# Reviewing a minibinder against a Lysobacter PqqD family protein

The target is a PqqD family protein from Lysobacter, or possibly one domain of it: MNADDSVRKADGVRWRPVPQAECLMVFSPHSGRIHWLALDTWLLFELCDGRNVDAVARGYAELAGDKLGGGDARARAERGLASLLGSRLIEAAPA

The starting design is a 63-residue minibinder: MDEDDIAFEKIYKLLVIVLEKLKKNGSPDKIEKLKRKLVNGEISSKGDSSKHIKDKFEKEIKD

The site lies mostly on the target's strands, where Val18, Met25, Phe27, Ile34 and Trp36 offer a hydrophobic surface alongside the charged Arg14, Arg16 and Arg33. The binder lays its first helix across this surface and reaches the target's Ala21, Glu22, Trp36 and Ala38 with its second. Every structure and binding verdict here comes from computation, not experiment.

## Round 1: Glu9 to Arg

With Glu9 to Arg, the binder is predicted to bind about as before. This first-helix swap turns a salt bridge with the target's Arg16 into a meeting of like charges, and the binder's Asp5 stops packing on target Arg14. The bridge seems dispensable, perhaps because water screens the charges. Glu9 stays.

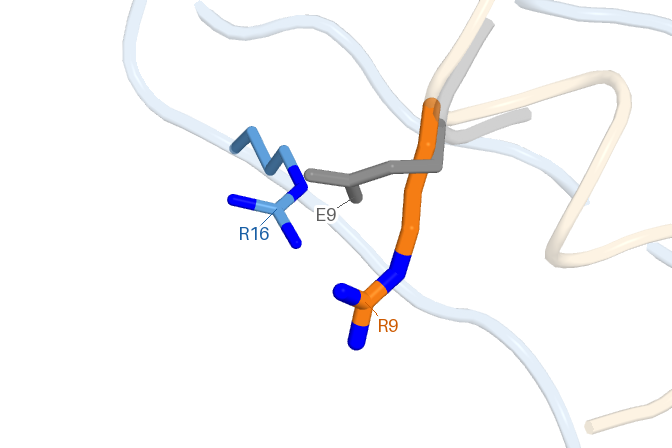
Glu9 to Arg beside target Arg16, with the old side chain gray, the new one orange and target residues blue. Dashes in these pictures mark polar contacts in a single prediction; the text goes by what most predictions agree on, which may be fewer bonds.

## Round 2: Asp2 to Glu, Leu19 to Met and Phe57 to Ala

These changes seem to hurt predicted binding badly. Before them, the binder's Asp2 pairs with target Arg14, Leu19 rests on target Gln20 and Ala21, and Phe57, in the third helix, has no lasting contact with the target. Afterward the binder cannot be placed reliably. No single swap can be blamed, and none is kept.

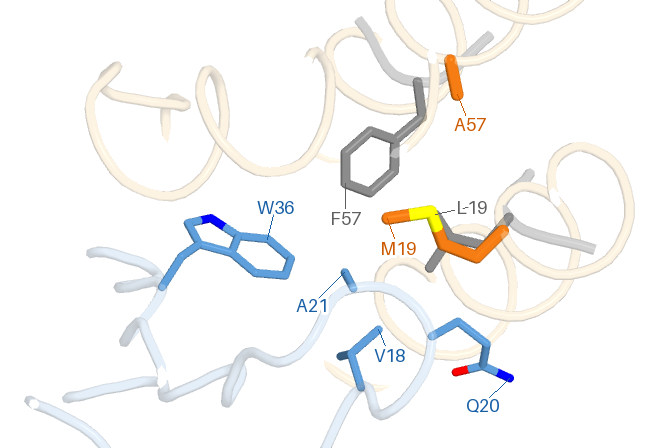
Leu19 to Met and Phe57 to Ala, with target Val18, Gln20, Ala21 and Trp36.

## Round 3: Leu15 to Arg

Taken alone, this variant is expected to bind far less tightly than the best design so far. Leucine sits in the first helix against the target's Val18 and Trp36, and with arginine no dependable complex emerges. A long, charged side chain is probably hard to bury on that nonpolar patch. The swap is dropped.

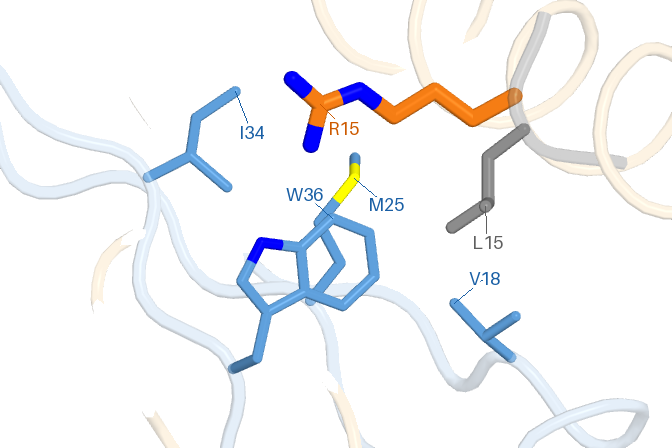
Leu15 to Arg, with target Val18, Met25, Ile34 and Trp36.

## Round 4: Glu9 to Pro

With Glu9 to Pro, predicted affinity falls sharply. The binding mode becomes uncertain, yet losing the bridge to target Arg16 cost nothing evident in round 1. The likelier cause is the backbone: proline lacks the amide hydrogen a helix needs and may distort the main contact helix. It is discarded.

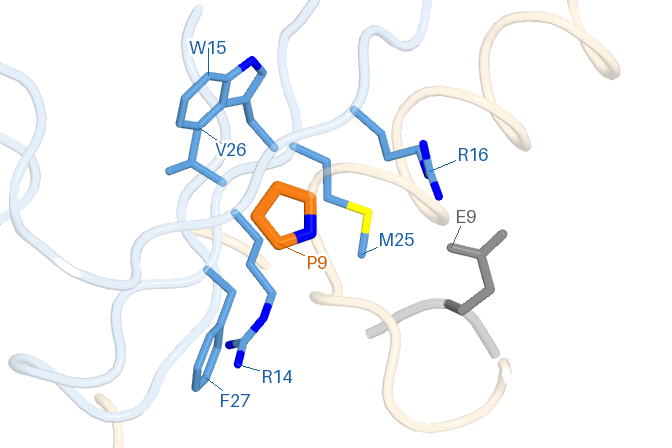
Glu9 to Pro, laid onto the earlier design's pose, with target Arg14, Trp15, Arg16, Met25, Val26 and Phe27.

## Round 5: Asp4 to Tyr

The computed binding call for Asp4 to Tyr is essentially no change. Both side chains lie against the target's Phe27 from the start of the first helix, while the binder's Asp5 loses its packing on target Arg14. An aromatic partner for that ring brings no apparent reward, so Asp4 remains.

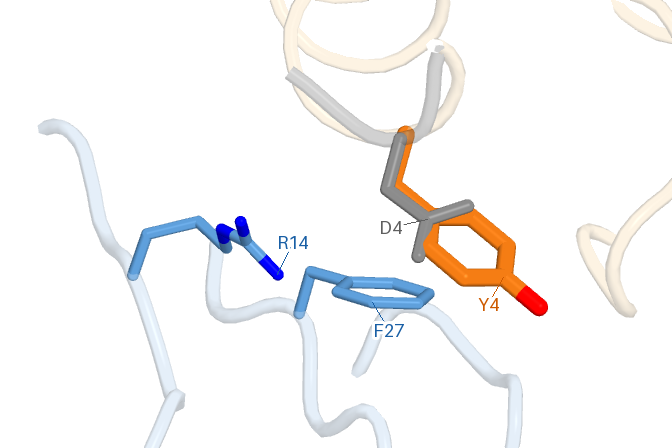
Asp4 to Tyr, with target Arg14 and Phe27.

## Round 6: Tyr12 to Phe

Tyr12 to Phe appears inconsequential for predicted binding. The ring, midway along the first helix, still covers the target's Arg16, Val18 and Met25, but the hydrogen bond to the backbone of target Pro17 goes with the hydroxyl. This suggests that packing matters more than that bond. Tyr12 is retained.

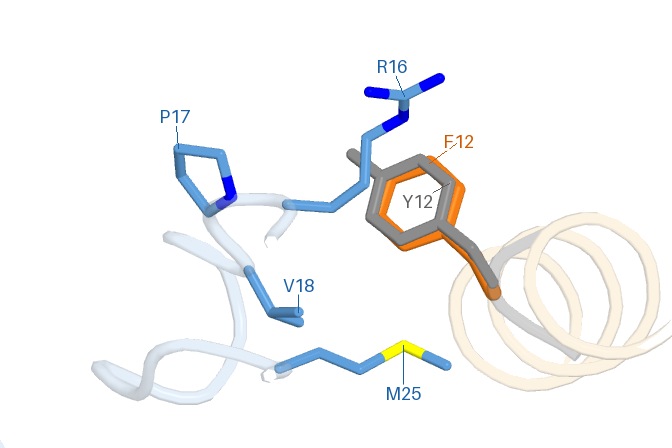
Tyr12 to Phe, with target Arg16, Pro17, Val18 and Met25.

## Round 7: Leu15 to His

With Leu15 to His, the modelled binder may well bind much less avidly. Leucine's fit against target Val18 and Trp36 gives way to an unreliable placement. Histidine is mostly uncharged, so the trouble it shares with arginine may be bulk combined with polarity. The design keeps Leu15.

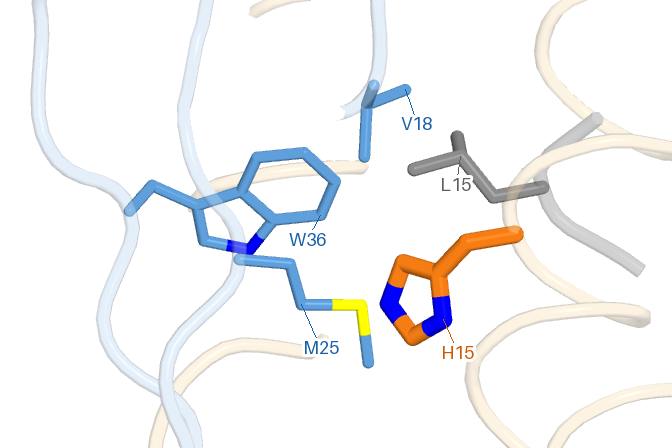
Leu15 to His, with target Val18, Met25 and Trp36.

## Round 8: Leu19 to Gln

The Leu19 to Gln change seems to do serious harm to predicted binding. Leucine, late in the first helix, meets the target loop at Gln20 and Ala21, whereas glutamine yields no trustworthy complex. Together with round 2, this hints that leucine's branched, nonpolar shape suits the spot better than a flexible chain. The swap is rejected.

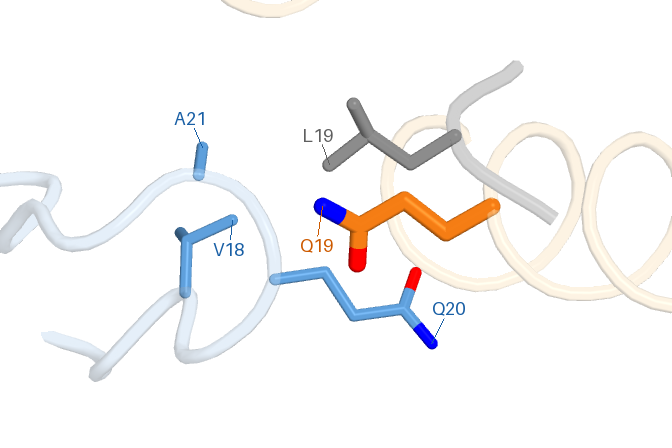
Leu19 to Gln, with target Val18, Gln20 and Ala21.

## Round 9: Asp5 to Glu, Glu20 to Leu and Lys46 to Glu

This variant is expected to bind about as tightly as the best design so far. The binder's Glu5 still touches target Arg14 but forms no salt bridge, Leu20 gives up the hydrogen bond to target Gln20, and the loop residue Glu46 leaves target Arg33. These contacts may be minor, or the effects may offset one another. Nothing is carried forward.

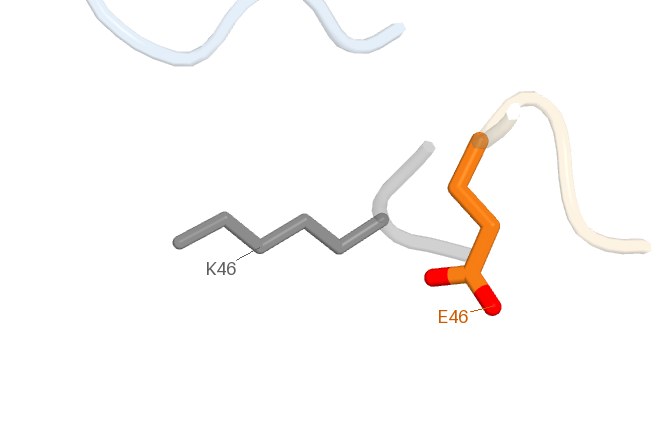
Lys46 to Glu, with the old binder laid onto the new pose and no target residue near enough to draw.

## Round 10: Ser45 to Val

With Ser45 to Val, predicted affinity improves on the best design so far. In the loop after the second helix, serine grazes target Arg33, while valine grazes target Ile34. The binder's Asp5 and Lys46 stop packing on target Arg14 and Arg33, respectively. Such light contact hardly explains the gain, though valine's taste for extended backbone may help beside a target strand. Val45 is kept.

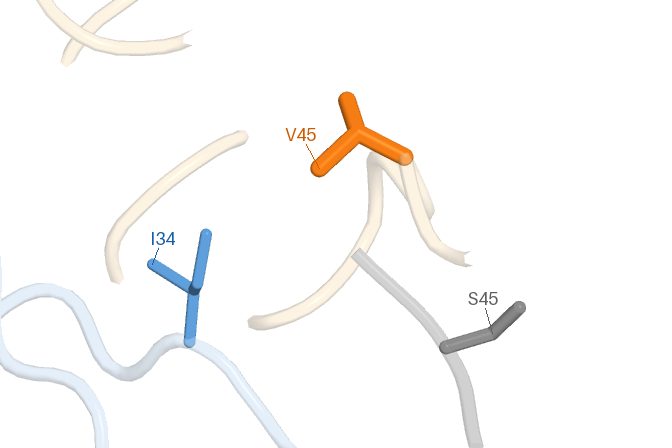
Ser45 to Val beside target Ile34, with the old binder laid onto the new pose.

## Round 11: Ser44 to Asp

The computed binding call for Ser44 to Asp is a gain. Neither residue makes a consistent contact with the target from this loop position. Elsewhere, the binder's Lys46 settles on target Phe27 and Phe8 loses touch with target Ile34. The contacts leave the cause open; aspartate may alter the loop's shape or complement the site's positive charge. Asp44 joins Val45.

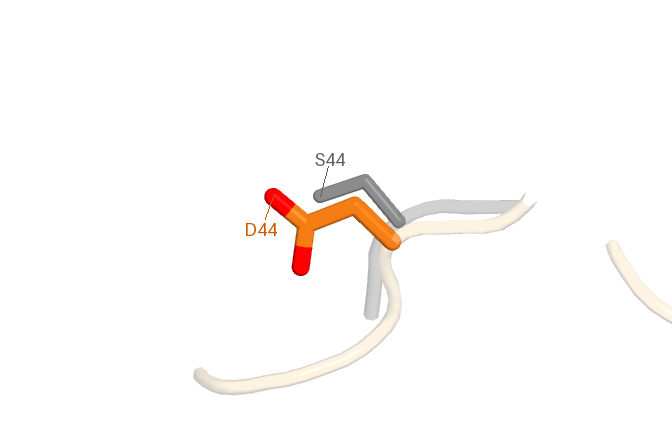
Ser44 to Asp, with no target residue near enough to draw.

## Round 12: Phe8 to Val, Glu20 to Ser and Val39 to Phe

This combination appears severely detrimental to predicted binding. The binder's Phe8 spans target Arg14, Trp15, Arg16, Met25, Val26 and Phe27, of which valine reaches only Met25 and Phe27. Ser20 loses the hydrogen bond to target Gln20, while Phe39, in the second helix, adds target Cys23 and Leu37 to its contacts. Losing the ring at position 8 is a plausible cause, but it is not isolated. All three swaps are dropped.

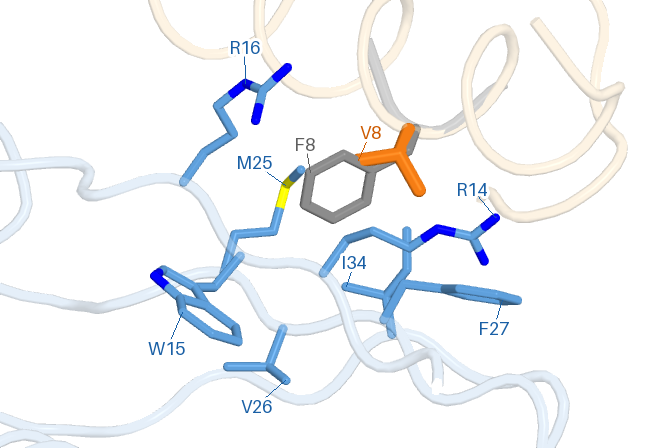
Phe8 to Val, with target Arg14, Trp15, Arg16, Met25, Val26, Phe27 and Ile34.

## Round 13: Tyr12 to Ile, Leu15 to Ile and Lys46 to Arg

With these swaps, the binder is predicted to bind less avidly. Its Ile12 loses target Val18 and the bond to Pro17, and Ile15 only skims target Val18 and Trp36. Arg46 stays on target Phe27 and adds a hydrogen bond to the backbone of Gly32. Thinner coverage of target Val18 may outweigh that addition, although other contacts shift too. None is adopted.

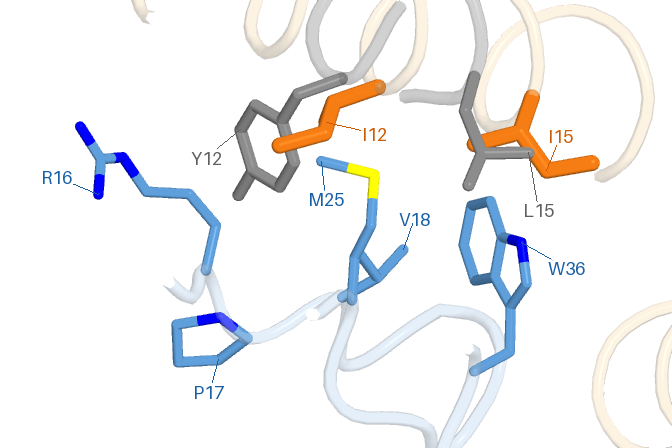
Tyr12 to Ile and Leu15 to Ile, with target Arg16, Pro17, Val18, Met25 and Trp36.

## Round 14: Asp5 to Glu

The Asp5 to Glu change seems to hurt predicted binding. Glutamate keeps the salt bridge to target Arg14 and adds packing there, but the binder's Asp2 loses its own bridge to that arginine. The longer chain may displace its neighbor, and new contacts elsewhere evidently do not compensate. Asp5 stays.

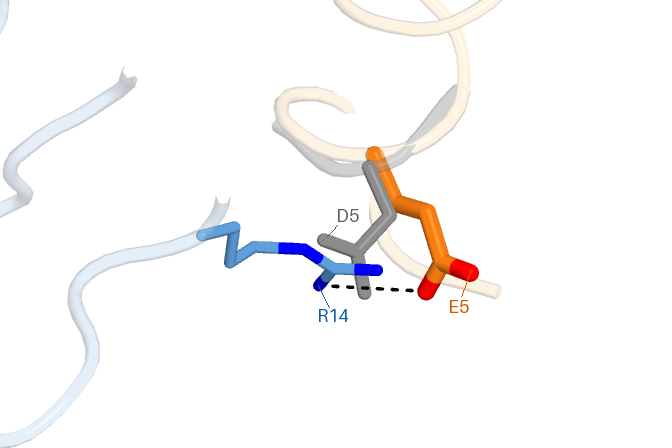
Asp5 to Glu beside target Arg14.

## Round 15: Phe8 to Ile, Glu9 to Arg and Ile31 to Tyr

This variant is expected to bind far less tightly than the best design so far. The binder's Ile8 retains only target Met25 and Phe27, and Arg9 again faces the like charge of target Arg16. Tyr31, in the second helix, trades target Ala21 for packing and a backbone hydrogen bond at Gln20. The binder's Tyr12 and Leu15 also lose contacts. Arg9 was harmless alone, so suspicion falls on the other swaps, especially the lost ring. The set is discarded.

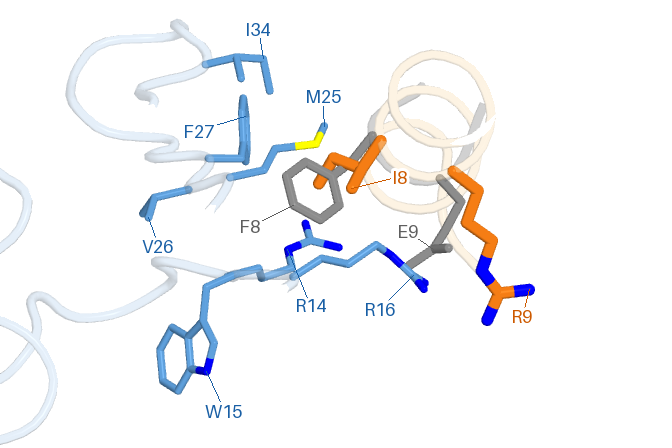
Phe8 to Ile and Glu9 to Arg, with target Arg14, Trp15, Arg16, Met25, Val26, Phe27 and Ile34.

## Round 16: Leu15 to Thr, Glu20 to Asn and Glu42 to Ile

With this trio, predicted affinity rises above the best design so far. The binder's Thr15 only brushes target Val18, Met25 and Trp36, and Asn20 preserves the hydrogen bond to target Gln20. In the loop, Ile42 packs on target Arg33 and His35, where glutamate had no lasting contact. Neighboring Ile43 gains a backbone-to-backbone hydrogen bond with target Ile34, while a few contacts elsewhere lapse.

The loop seems to settle along the target strand, though no swap can take the credit alone. Position 15 evidently tolerates a small polar residue in this setting. All three swaps are kept.

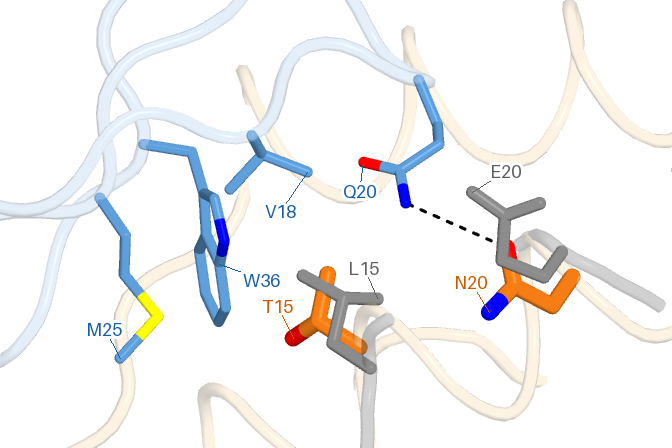
Leu15 to Thr and Glu20 to Asn, with target Val18, Gln20, Met25 and Trp36.

## Round 17: Asp5 to Glu, Ser27 to Glu and Val39 to Leu

The computed binding call for these swaps is a large loss. The binder's Glu5 bridges and packs on target Arg14, loop position 27 stays clear of the target, and Leu39 adds target Trp36 to its contact with Ala38. However, the binder's Ile42 leaves target His35 and Asp44 leaves target Arg33. A loosened loop may be responsible, but the swaps cannot be separated here. None is retained.

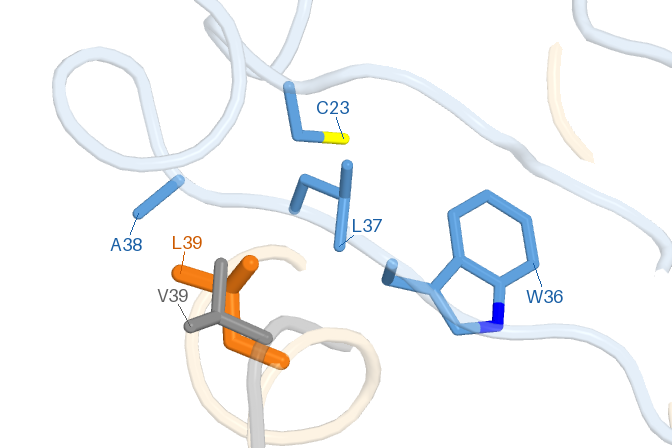
Val39 to Leu, with target Cys23, Trp36, Leu37 and Ala38.

## Round 18: Asp5 to Glu

Asp5 to Glu appears strongly detrimental to predicted binding in this background. The bridge to target Arg14 survives, with added packing, but the binder's Ile11, Lys35 and Ile42 lose target Trp36, Glu22 and Arg33, respectively. The extra length may nudge the whole binder out of position, an effect that could depend on context, given the neutral round 9. This swap alone could account for round 17, and it is dropped.

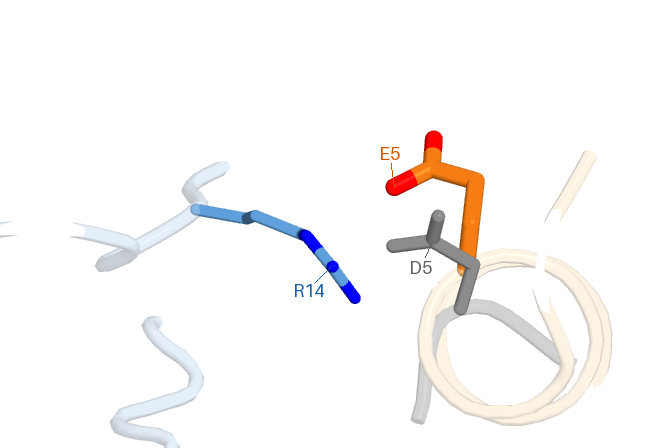
Asp5 to Glu beside target Arg14.

## Round 19: Ile31 to Val

With Ile31 to Val, the modelled binder may well bind much less avidly. Both residues merely graze target Gln20, so direct contact does not explain the result. The binder's Lys35, Ile42 and Asp44 lose target Glu22, His35 and Arg33, respectively, suggesting that isoleucine helps position the second helix and the loop after it. Ile31 stays.

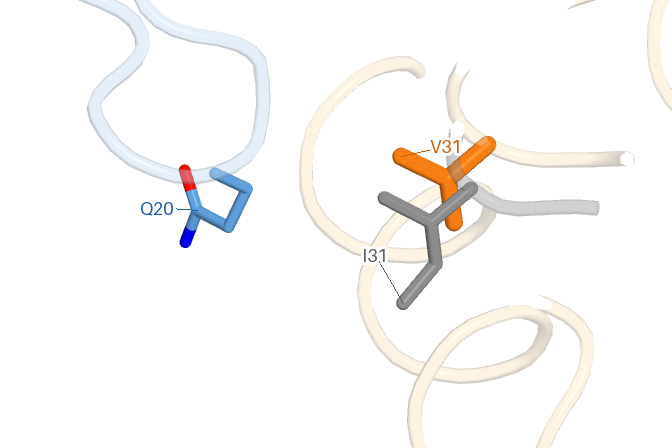
Ile31 to Val beside target Gln20.

## The final design

The best design overall comes from round 16: MDEDDIAFEKIYKLTVIVLNKLKKNGSPDKIEKLKRKLVNGIIDVKGDSSKHIKDKFEKEIKD

It carries Leu15 to Thr, Glu20 to Asn, Glu42 to Ile, Ser44 to Asp and Ser45 to Val. It is predicted to bind far better than the start, with a confidently modelled interface.

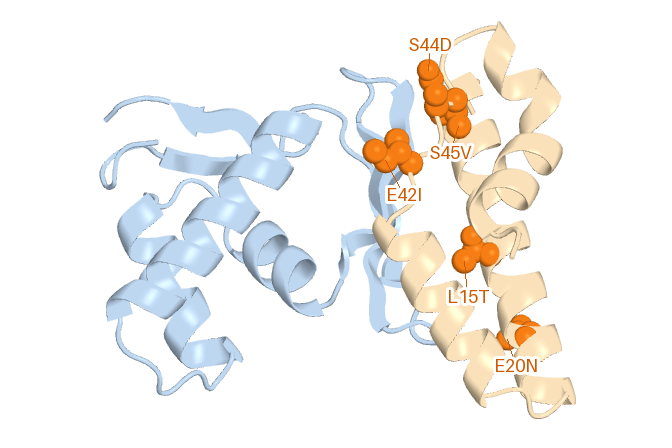
The final complex, with the target pale blue, the binder pale orange and side chains that differ from the start as orange spheres.

## What this target wants from a binder

The predictions favor an unbroken first helix with aromatic residues at binder positions 8 and 12. Phe8 covers the target surface around Arg16, Met25 and Phe27, and either Tyr or Phe at 12 covers target Val18. Aliphatic replacements fare poorly, though they appear only in combinations. Ile11 adds packing on target Met25, Ile34 and Trp36. Leucine is favored at binder position 19, and leucine or, in the final setting, threonine at 15. The short Asp5 suits target Arg14, whereas binder positions 4 and 9 are more forgiving.

The predictions also favor a binder loop that runs along the target strand. Ile42 and Asp44 lie on target Arg33, while Ile43 and Val45 combine hydrophobic packing with backbone hydrogen bonds to target Ile34 and Gly32, respectively. In the second helix, Lys35 pairs with target Glu22, and Leu38 and Val39 cover target Trp36 and Ala38.

On the binder, the predictions argue against proline at 9, bulky polar residues at 15, glutamine at 19, lengthening Asp5 and trimming Ile31.